Substitutions in a minibinder against a bacterial 3-oxoacyl-(acyl-carrier protein) reductase

Target sequence: MSGLENRTALITGGASGIGAASAALMSARGARVVVADLGEGAPPEGGRAERLDVTDAEAVTDLLDRLAAEGWLPDILVNSAGMREFADPLEIAEADWLRILNVNLNGTFNVAQGVARRLRDTGRSGAIVNVASTSGLLASEGRAAYVSAKHGVVGLTKQLSLDLGPLGIRVNAVAPGVIRTPMTEMYFSDPDMSDRLRRAYPLGRAGAPEEVAEVIAFLASDLARYVTGAVVPVDGGYTAGRRK

Starting binder sequence: MTKKQKRRLRHRLEQFLNELYDLQEFYDPDDNKIPVPSEALKIIFAGIPVDDHEEIQDFAKSLGDRTLKELVEATREFLELVDKMDDDDDDDR

Structure prediction before any mutation:
């Protein structure tokens, strides 16, 4: 069993969804976990919860300095904070466009930069896992800002893997497909949804947050020590090709 | 509402929108009426003083039997309303 003993993981967007599932799994595998989110949620037992707006570079700096001073500097980062919006590209307001890019792309960079600087300055290795999306690999109508931001996250993942590899810092992404949550669970029981899922997804269903978390934990672990710059679809086969 | 409660509600509504946006790939947003699950409402409004705010009560009543597009529109309109609601109690502490 791959353990994360003696690792400290910072998980942005960790109060819900994939972030929360990742926090729970990494804690169960022996990591100390810091959950950083704008929302409130309990951290795993023995972990910490912090309020963080990833778009606020000073707040990121302040948090990481506090964590470092307390012996909690992360050597695993999961960038799971994100924001969606749909709009006709001819109607989306500039402020909404910028907000989507800022949260998804700039926020990912802010935290990755902050963690990587401190690992460099202390001579420590580490792992970064960015949560992209199938929207970072393909496009869909009405999602121009989100698709652009998530493609940017894929590009950033590849670039940082090259720049940070000499420091012993691996950088990878997951690209999840549709993931069911408690808020939307009942929609996945709808026969019309089931038919659409079977047509679009070779595995015929939505994924669970825990299924994405397993891939994230693998990428963060020493089992993935030769894996960097990868973008791993966790999407039930959605992006593998066209279905008839 | 306090500033903290307002930020909390706003964040949860944005989470709800994110999840509705994903359903758009599978539902025709104009065609099927879909209910808002009671579990979603519990998550959104946990720790929020719903009884003190008619605007919140009105939003909750508006969610019956809507298409996905109508749910998204109602939720976005409510987010704008939340941004305009008074939160001045934080400055008095």
């Amino acid at each position: 069993m791959s353990g994360l003993e003696n690792r400290t993981a910072l998980i942005t967007g960790g109060a819900s969804g994939i972030g929360a599932a990742s926090a729970a799994l990494m804690s169960a595998r022996g990591a100390r976990v810091v959950v950083a989110d704008l929302g409130e949620g309990a951290p795993p037992e023995g972990g910490r919860a912090e309020r963080l707006d990833v778009t606020d570079a000073e707040a990121v700096t302040d948090l990481l300095d506090r964590l470092a001073a307390e012996g909690w500097l992360p050597d695993i980062l999961v960038n799971s904070a994100g924001m969606r919006e749909f709009a006709d590209p001819l109607e989306i307001a500039e402020a909404d466009w910028l907000r989507i890019l800022n949260v998804n792309l700039n926020g990912t960079f802010n935290v990755a930069q902050g963690v990587a600087r401190r690992l460099r300055d202390t001579g420590r290795s580490g792992a970064i896992v960015n949560v992209a999306s199938t929207s970072g690999l393909l496009a869909s109508e009405g999602r121009a800002a989100y698709v652009s931001a998530k493609h940017g996250v894929v590009g950033l993942t590849k670039q940082l893997s090259l720049d940070l590899g000499p420091l012993g810092i691996r950088v990878n992404a997951v690209a999840p497909g549709v993931i069911r949550t408690p808020m939307t669970e009942m929609y996945f029981s709808d026969p019309d949804m089931s038919d659409r899922l079977r047509r679009a997804y070779p595995l015929g269903r939505a994924g669970a947050p825990e299924e994405v978390a397993e891939v994230i934990a693998f990428l963060a672990s020493d089992l993935a020590r030769y894996v960097t710059g990868a973008v791993v679809p966790v999407d039930g086969g959605y992006t593998a090709g066209r279905r008839k | 509402m306090t500033k903290k409660q307002k930020r909390r509600l706003r964040h949860r509504l944005e989470q709800f929108l994110n999840e509705l946006y994903d359903l758009q790939e599978f539902y025709d947003p104009d065609d099927n009426k879909i209910p808002v699950p009671s579990e979603a409402l519990k998550i959104i409004f946990a720790g929020i003083p719903v009884d003190d705010h008619e605007e919140i009560q009105d939003f909750a009543k508006s969610l019956g039997d809507r298409t996905l597009k109508e749910l998204v529109e109602a939720t976005r309109e409510f987010l704008e309303l939340v941004d305009k609601m008074d939160d001045d109690d934080d400055d008095d502490r």

Every structure and outcome here comes from computation, and no binding has been measured.

Step 1 makes the substitution Q24L in the binder's first helix, where Gln24 rests against target Phe86. What does leucine do there?

Result: The modelled interface improves, and Q24L enters the running best. Leu24 lies against the same ring, and a hydrocarbon side chain probably suits that aromatic surface better than a polar amide does.

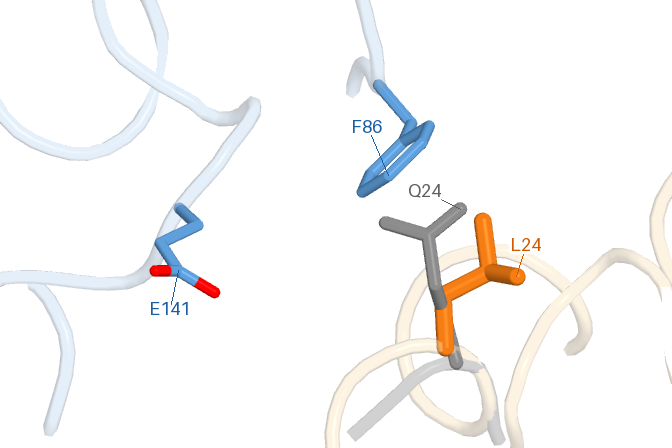
Q24L near target Phe86 and Glu141, with the old side chain gray, the new one orange and target residues blue. The close-ups each come from a single predicted structure, whose polar contacts are dashed; the text follows the consensus of the predictions, so the two can differ.

Step 2 is E19R. In the same helix, binder Glu19 hydrogen-bonds to target Thr181 and touches Met183. How does reversing its charge play out?

Result: Predicted affinity decreases, so Glu19 stays. Arginine still fits against the target but loses the hydrogen bond and brings positive charge close to target Arg84. Binder Asp22 also loses its salt bridge to target Arg143. Repulsion and lost polar contacts are plausible causes.

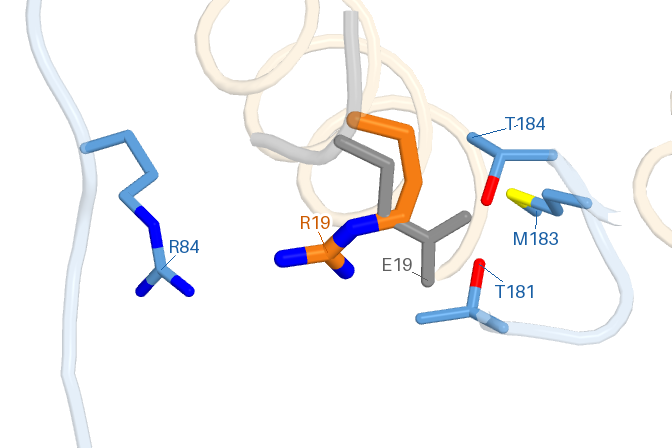
E19R with target Arg84, Thr181, Met183 and Thr184.

In step 3, R76K alters the binder's fourth helix, where Arg76 only grazes target Asp96. Does the choice of basic residue matter?

Result: The modelled interaction is essentially unchanged, and the substitution is not kept. Lys76 finds no lasting partner, but there was apparently little to lose.

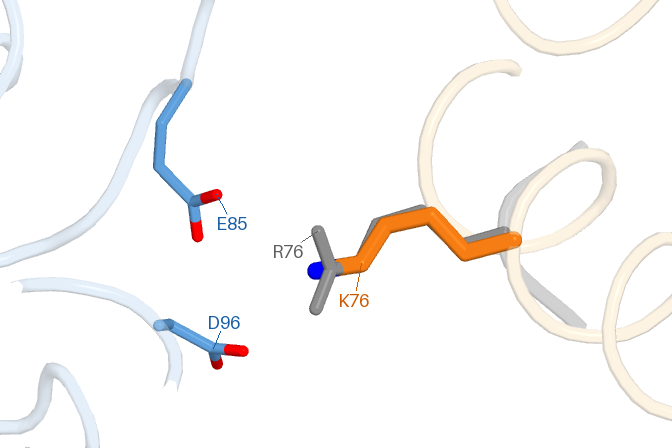
R76K with target Glu85 and Asp96.

Step 4 tries V36M in the loop after the binder's first helix. Val36 just brushes target Met186. What comes of a longer nonpolar side chain?

Result: The predicted effect is neutral, and valine remains. Met36 makes no consistent contact with the target, so its extra reach seems to go unused.

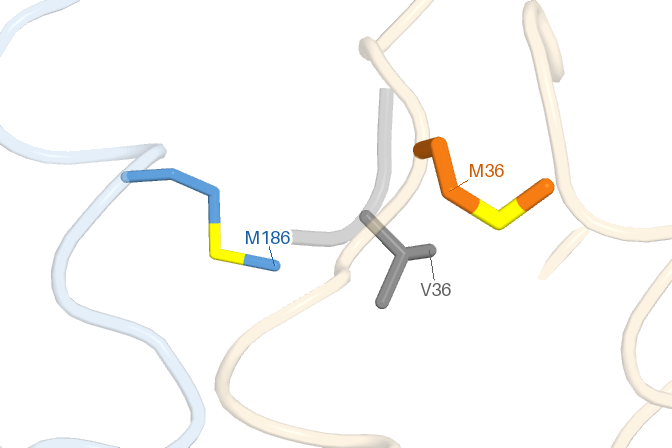
V36M beside target Met186.

Step 5 combines Y27I/E39I. In the binder's loop, Tyr27 hydrogen-bonds to target Asp190 and lies against Met193, while Glu39 in the second helix lightly touches target Pro182. How do two isoleucines fare?

Result: The modelled interface deteriorates, and both are dropped. Ile27 keeps the Met193 contact but has no hydroxyl to offer Asp190. Ile39 still only skims Pro182, and binder Ile43 loses its contact with that proline. Either substitution could be responsible.

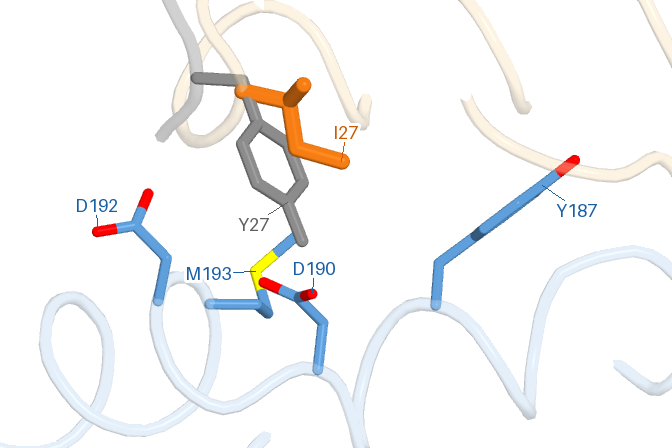
Y27I with target Tyr187, Asp190, Asp192 and Met193.

Step 6 is P37S, at a binder loop proline in faint contact with target Met183 and Met186. What happens when serine replaces the ring?

Result: This is predicted to stabilize the complex, and Ser37 joins the running best. It settles against Met186, while binder Ile34 gains contact with target Asp190 and binder Leu71 with target Tyr187. Releasing proline's backbone constraint may let the loop sit more closely.

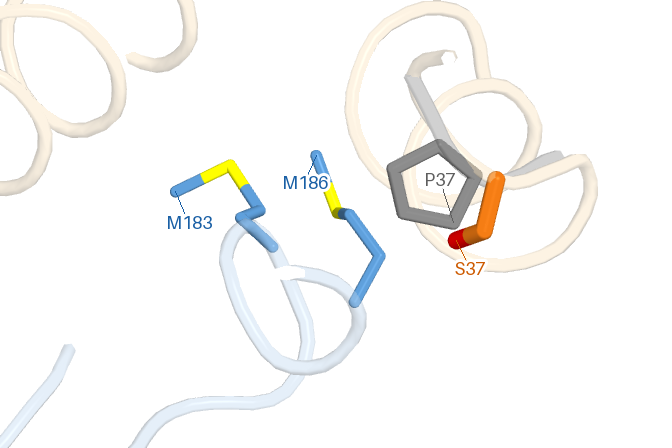
P37S with target Met183 and Met186.

Step 7 brings V36E. With serine as its neighbour, binder Val36 now sits against target Met186. What does an acid do in its place?

Result: The modelled interaction gets weaker, so valine is retained. Glu36 has no stable target contact. Methionine also lacked one without penalty, but that was before Val36 had real packing to lose. A charge may also be unwelcome beside this nonpolar patch.

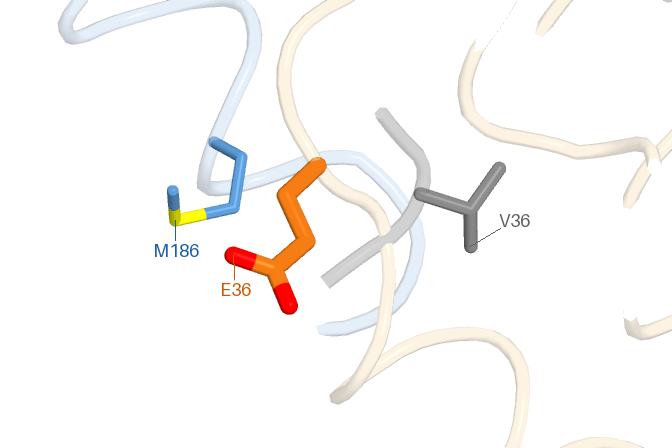
V36E beside target Met186.

Step 8 pairs D31E/A40L. The binder's loop residue Asp31 has no persistent partner, and Ala40 in its second helix rests on target Met183. What follows from enlarging both?

Result: The predicted effect is negative, and neither is adopted. Glu31 remains unengaged. Leu40 touches Met183, but binder Phe16 loses that methionine and binder Leu23 loses target Phe188. Leucine may crowd a well-filled spot, although it is not tested alone.

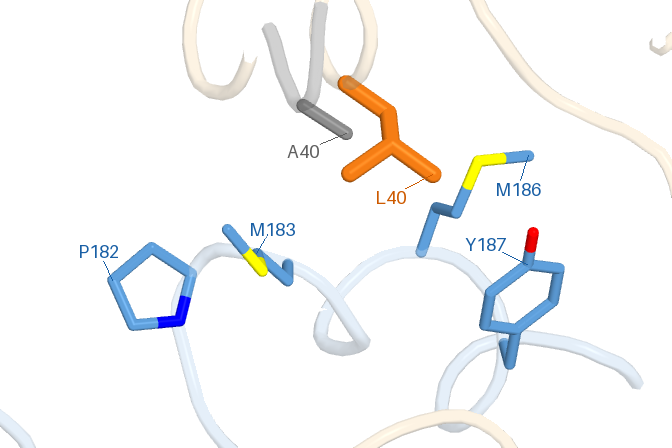
A40L with target Pro182, Met183, Met186 and Tyr187.

Step 9 is N18D in the first helix. Binder Asn18 lies against target Arg84 and hydrogen-bonds to its backbone. What does a negative charge change?

Result: Predicted affinity holds about level, and Asn18 stays. Aspartate keeps those contacts and adds a salt bridge to Arg84, but binder Asp22 loses its bridge to target Arg143. The gain and loss may cancel.

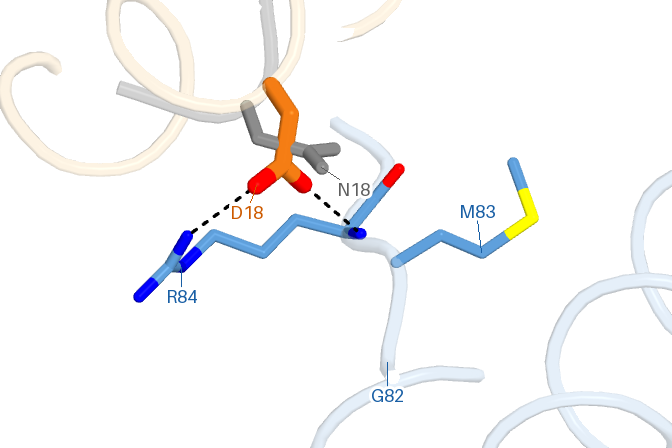
N18D with target Gly82, Met83 and Arg84.

Step 10 applies R7H/L23V/L68Y. Binder Arg7 sits near the like charge of target Arg51, and binder Leu23 nestles among target Thr184, Tyr187, Phe188 and Met193. From the fourth helix, binder Leu68 also meets Tyr187. How does the set perform?

Result: The modelled interface is about as good as before, and the running best stands. The binder shifts position. His7 hydrogen-bonds to target Arg51 and the Leu38 backbone, Val23 gives up Thr184, and Tyr68 meets target Phe86 instead of Tyr187. Binder Asp22 and Glu25 lose polar contacts, perhaps offsetting the gains.

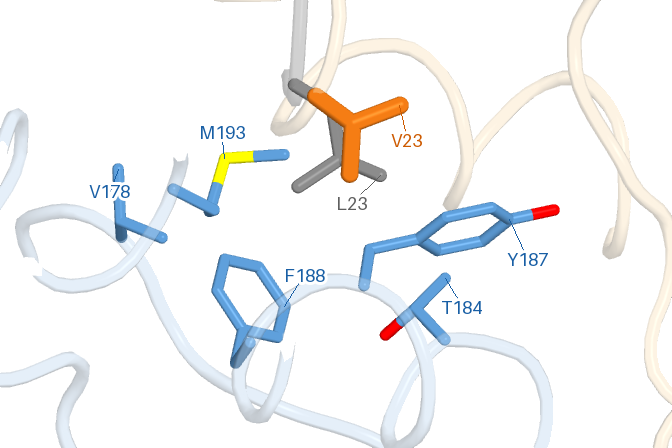
L23V with target Val178, Thr184, Tyr187, Phe188 and Met193.

Step 11 is E19N/I44G. Binder Glu19 hydrogen-bonds to target Thr181, and both it and Ile44, in the second helix, touch target Met183. What happens when both are shortened?

Result: Predicted affinity decreases sharply, and the pair is discarded. Asn19 preserves the hydrogen bond but trades Met183 for Thr184, while Gly44 hardly reaches Met183. Lost packing, lost charge and glycine's tendency to loosen helices could all contribute.

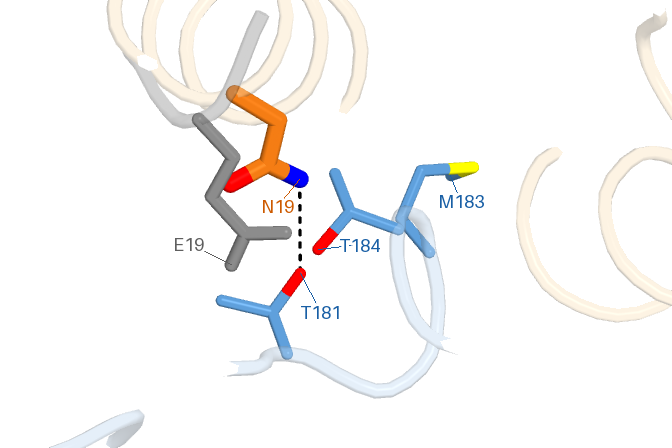
E19N with target Thr181, Met183 and Thr184.

Step 12 makes N32S/S37P in the binder's loop, where Asn32 hydrogen-bonds to target Asp192 and Ser37 leans on target Met186. How does the loop respond?

Result: The pair is predicted to destabilize the complex and is set aside. Ser32 loses the hydrogen bond, Pro37 only brushes Met186 and Tyr187, and binder Val36 comes off Met186. Step 6 already favored serine over proline, so the cost of N32S itself is unclear.

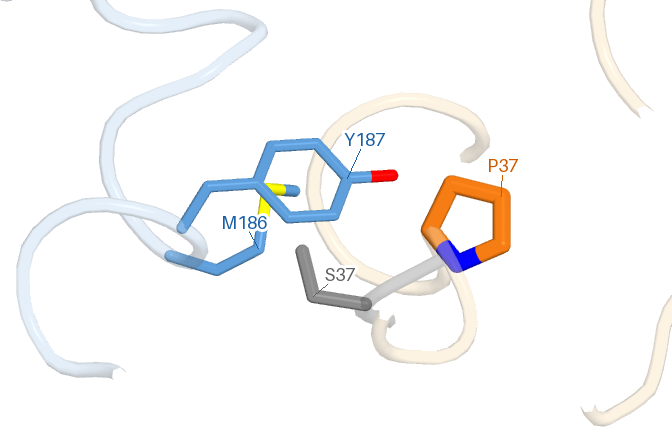
S37P with target Met186 and Tyr187, the old binder overlaid on the new pose.

Step 13 introduces H11Y/V72A. His11, in the binder's first helix, touches target Gly39, while Val72 in the fourth has no regular target contact. What do a larger ring and a smaller aliphatic residue bring?

Result: The modelled interaction gets stronger, and both pass into the running best. Tyr11 hydrogen-bonds to target Ser16 and Asp37 and lies along Leu38 and Gly39, whereas Ala72 stays clear of the target. Tyrosine's reach and hydroxyl offer the likelier explanation, though the substitutions are not separated.

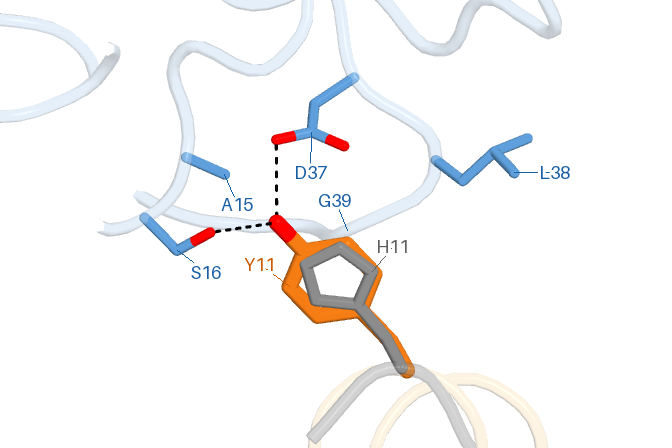
H11Y with target Ala15, Ser16, Asp37, Leu38 and Gly39.

Step 14 takes R7H alone. Binder Arg7, in the first helix, now forms a salt bridge with target Glu40 while remaining near Arg51. How does histidine compare?

Result: Predicted affinity barely moves, and arginine is kept. His7 rests on target Leu38 and hydrogen-bonds to its backbone. That contact and relief from repulsion probably just repay the lost salt bridge.

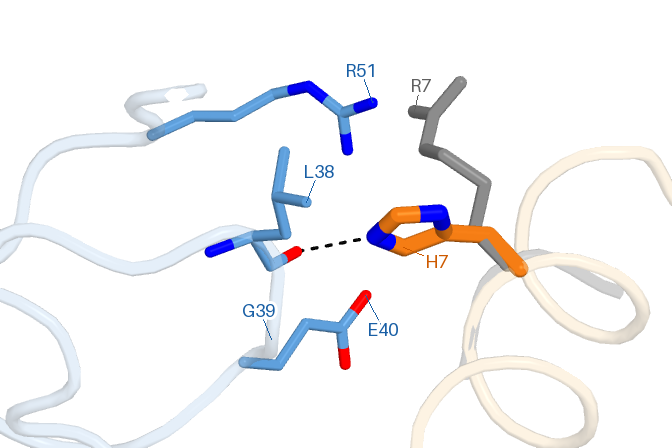
R7H with target Leu38, Gly39, Glu40 and Arg51.

Step 15 is R12M/E19D/L71F. Binder Glu19 now hydrogen-bonds to both target Thr181 and Thr184. In the first and fourth helices, binder Arg12 and Leu71 graze target Met183 and Tyr187, respectively. Where does this combination lead?

Result: The modelled interface deteriorates, and none is carried forward. Met12 gains packing on Met183, but Asp19 loses the Thr184 hydrogen bond and Phe71 has no lasting contact. Binder Phe16 also leaves target Thr184 and Met186. Aspartate may be too short, but the other substitutions cloud that reading.

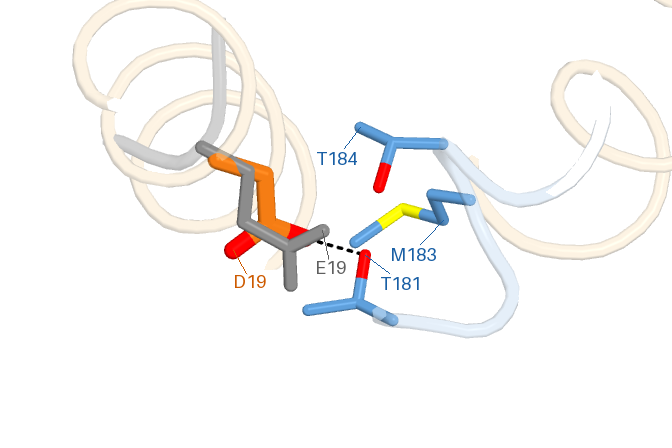
E19D with target Thr181, Met183 and Thr184.

Step 16 tests E19I by itself, replacing the binder glutamate that bonds to target Thr181 and Thr184. What does a nonpolar side chain do here?

Result: The predicted effect is strongly negative, and Glu19 remains. Ile19 touches target Met183 and Thr184 but cannot hydrogen-bond through its side chain, and binder Phe16 and Leu23 both lose Thr184. Taken together, the variants suggest that this site wants both glutamate's reach and its carboxylate.

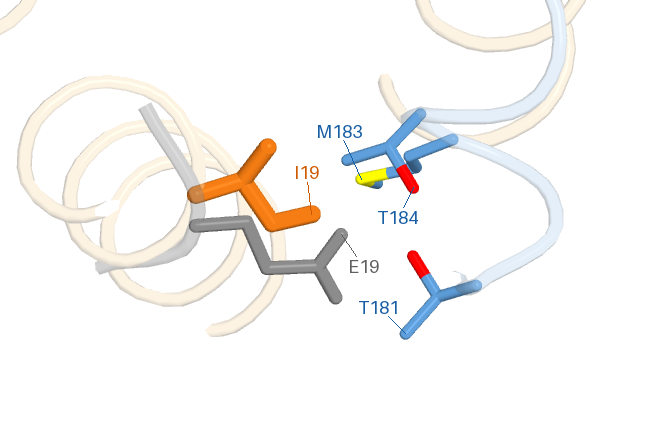
E19I with target Thr181, Met183 and Thr184.

Step 17 makes E14Q/D28E/D89E. Binder Asp28, just past the first helix, skims target Arg196. Neither Glu14 in that helix nor Asp89 in the binder's tail holds a target contact. What do these conservative substitutions yield?

Result: Predicted affinity increases, and all are kept. Gln14 meets target Met83, Glu28 lies against Arg196, and binder Asp31 gains a salt bridge to that arginine. Glu89 stays unengaged. A neutral amide beside methionine and a longer acid beside arginine may each help, but neither is isolated.

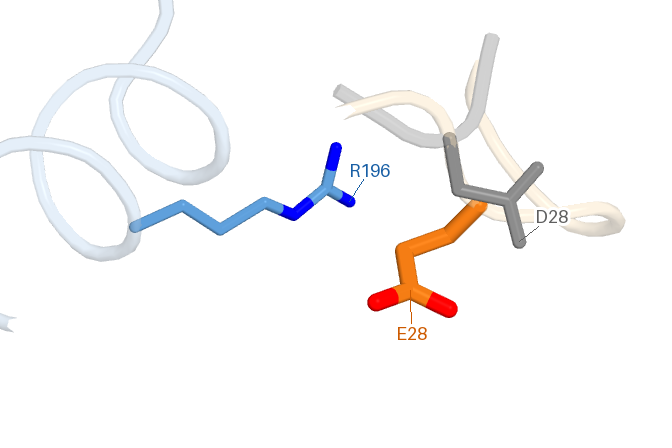
D28E beside target Arg196.

The best design overall carries H11Y/E14Q/Q24L/D28E/P37S/V72A/D89E. Its modelled interface is far better than the starting one and is predicted with confidence.

Final binder sequence: MTKKQKRRLRYRLQQFLNELYDLLEFYEPDDNKIPVSSEALKIIFAGIPVDDHEEIQDFAKSLGDRTLKELAEATREFLELVDKMDDDEDDDR

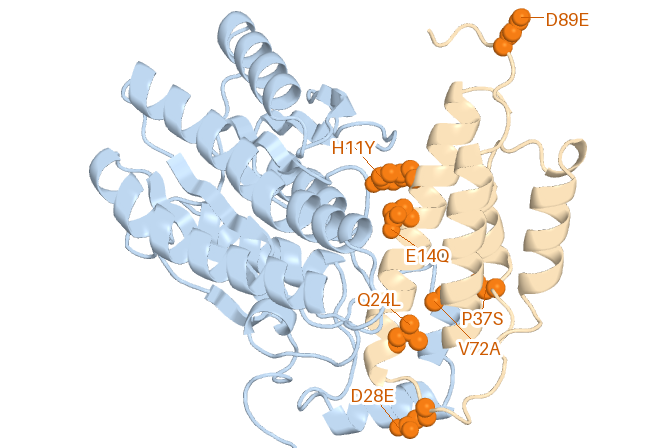
The whole final complex, with the target pale blue, the binder pale orange and side chains that differ from the start as orange spheres.

What, then, does this target want? The predictions favor a first helix with well-placed polar groups. Binder Glu19, bonded to target Thr181 and Thr184, has the strongest support, since every design that replaces it fares worse. Binder Asp22 pairs with target Arg84 and Arg143, Glu25 bonds to target Ser140 and Tyr238, and Lys4 and Arg8 pair with target Glu40, though these are never varied. Binder Tyr11 against target Ser16 and Asp37, a neutral Gln14 by target Met83, and loop acids Glu28 and Asp31 near target Arg196 are also favored, with the caution that their contacts arise in combined steps.

The models also favor close nonpolar packing: binder Leu24 on target Phe86, binder Phe16, Ala40 and Ile43 around target Met183, binder Leu23 against target Tyr187 and Phe188, and binder Phe26 among target Val178, Met193, Leu197 and Tyr201. Beside target Met186, they prefer a binder loop with Val36 and Ser37. Binder positions 7, 18 and 76 tolerate the alternatives tried.

The predictions argue against a basic or nonpolar residue at binder position 19, an acid at 36 and proline at 37. Less certainly, they discourage shortening Glu19, removing Tyr27's hydroxyl, adding bulk at 40 or placing glycine at 44.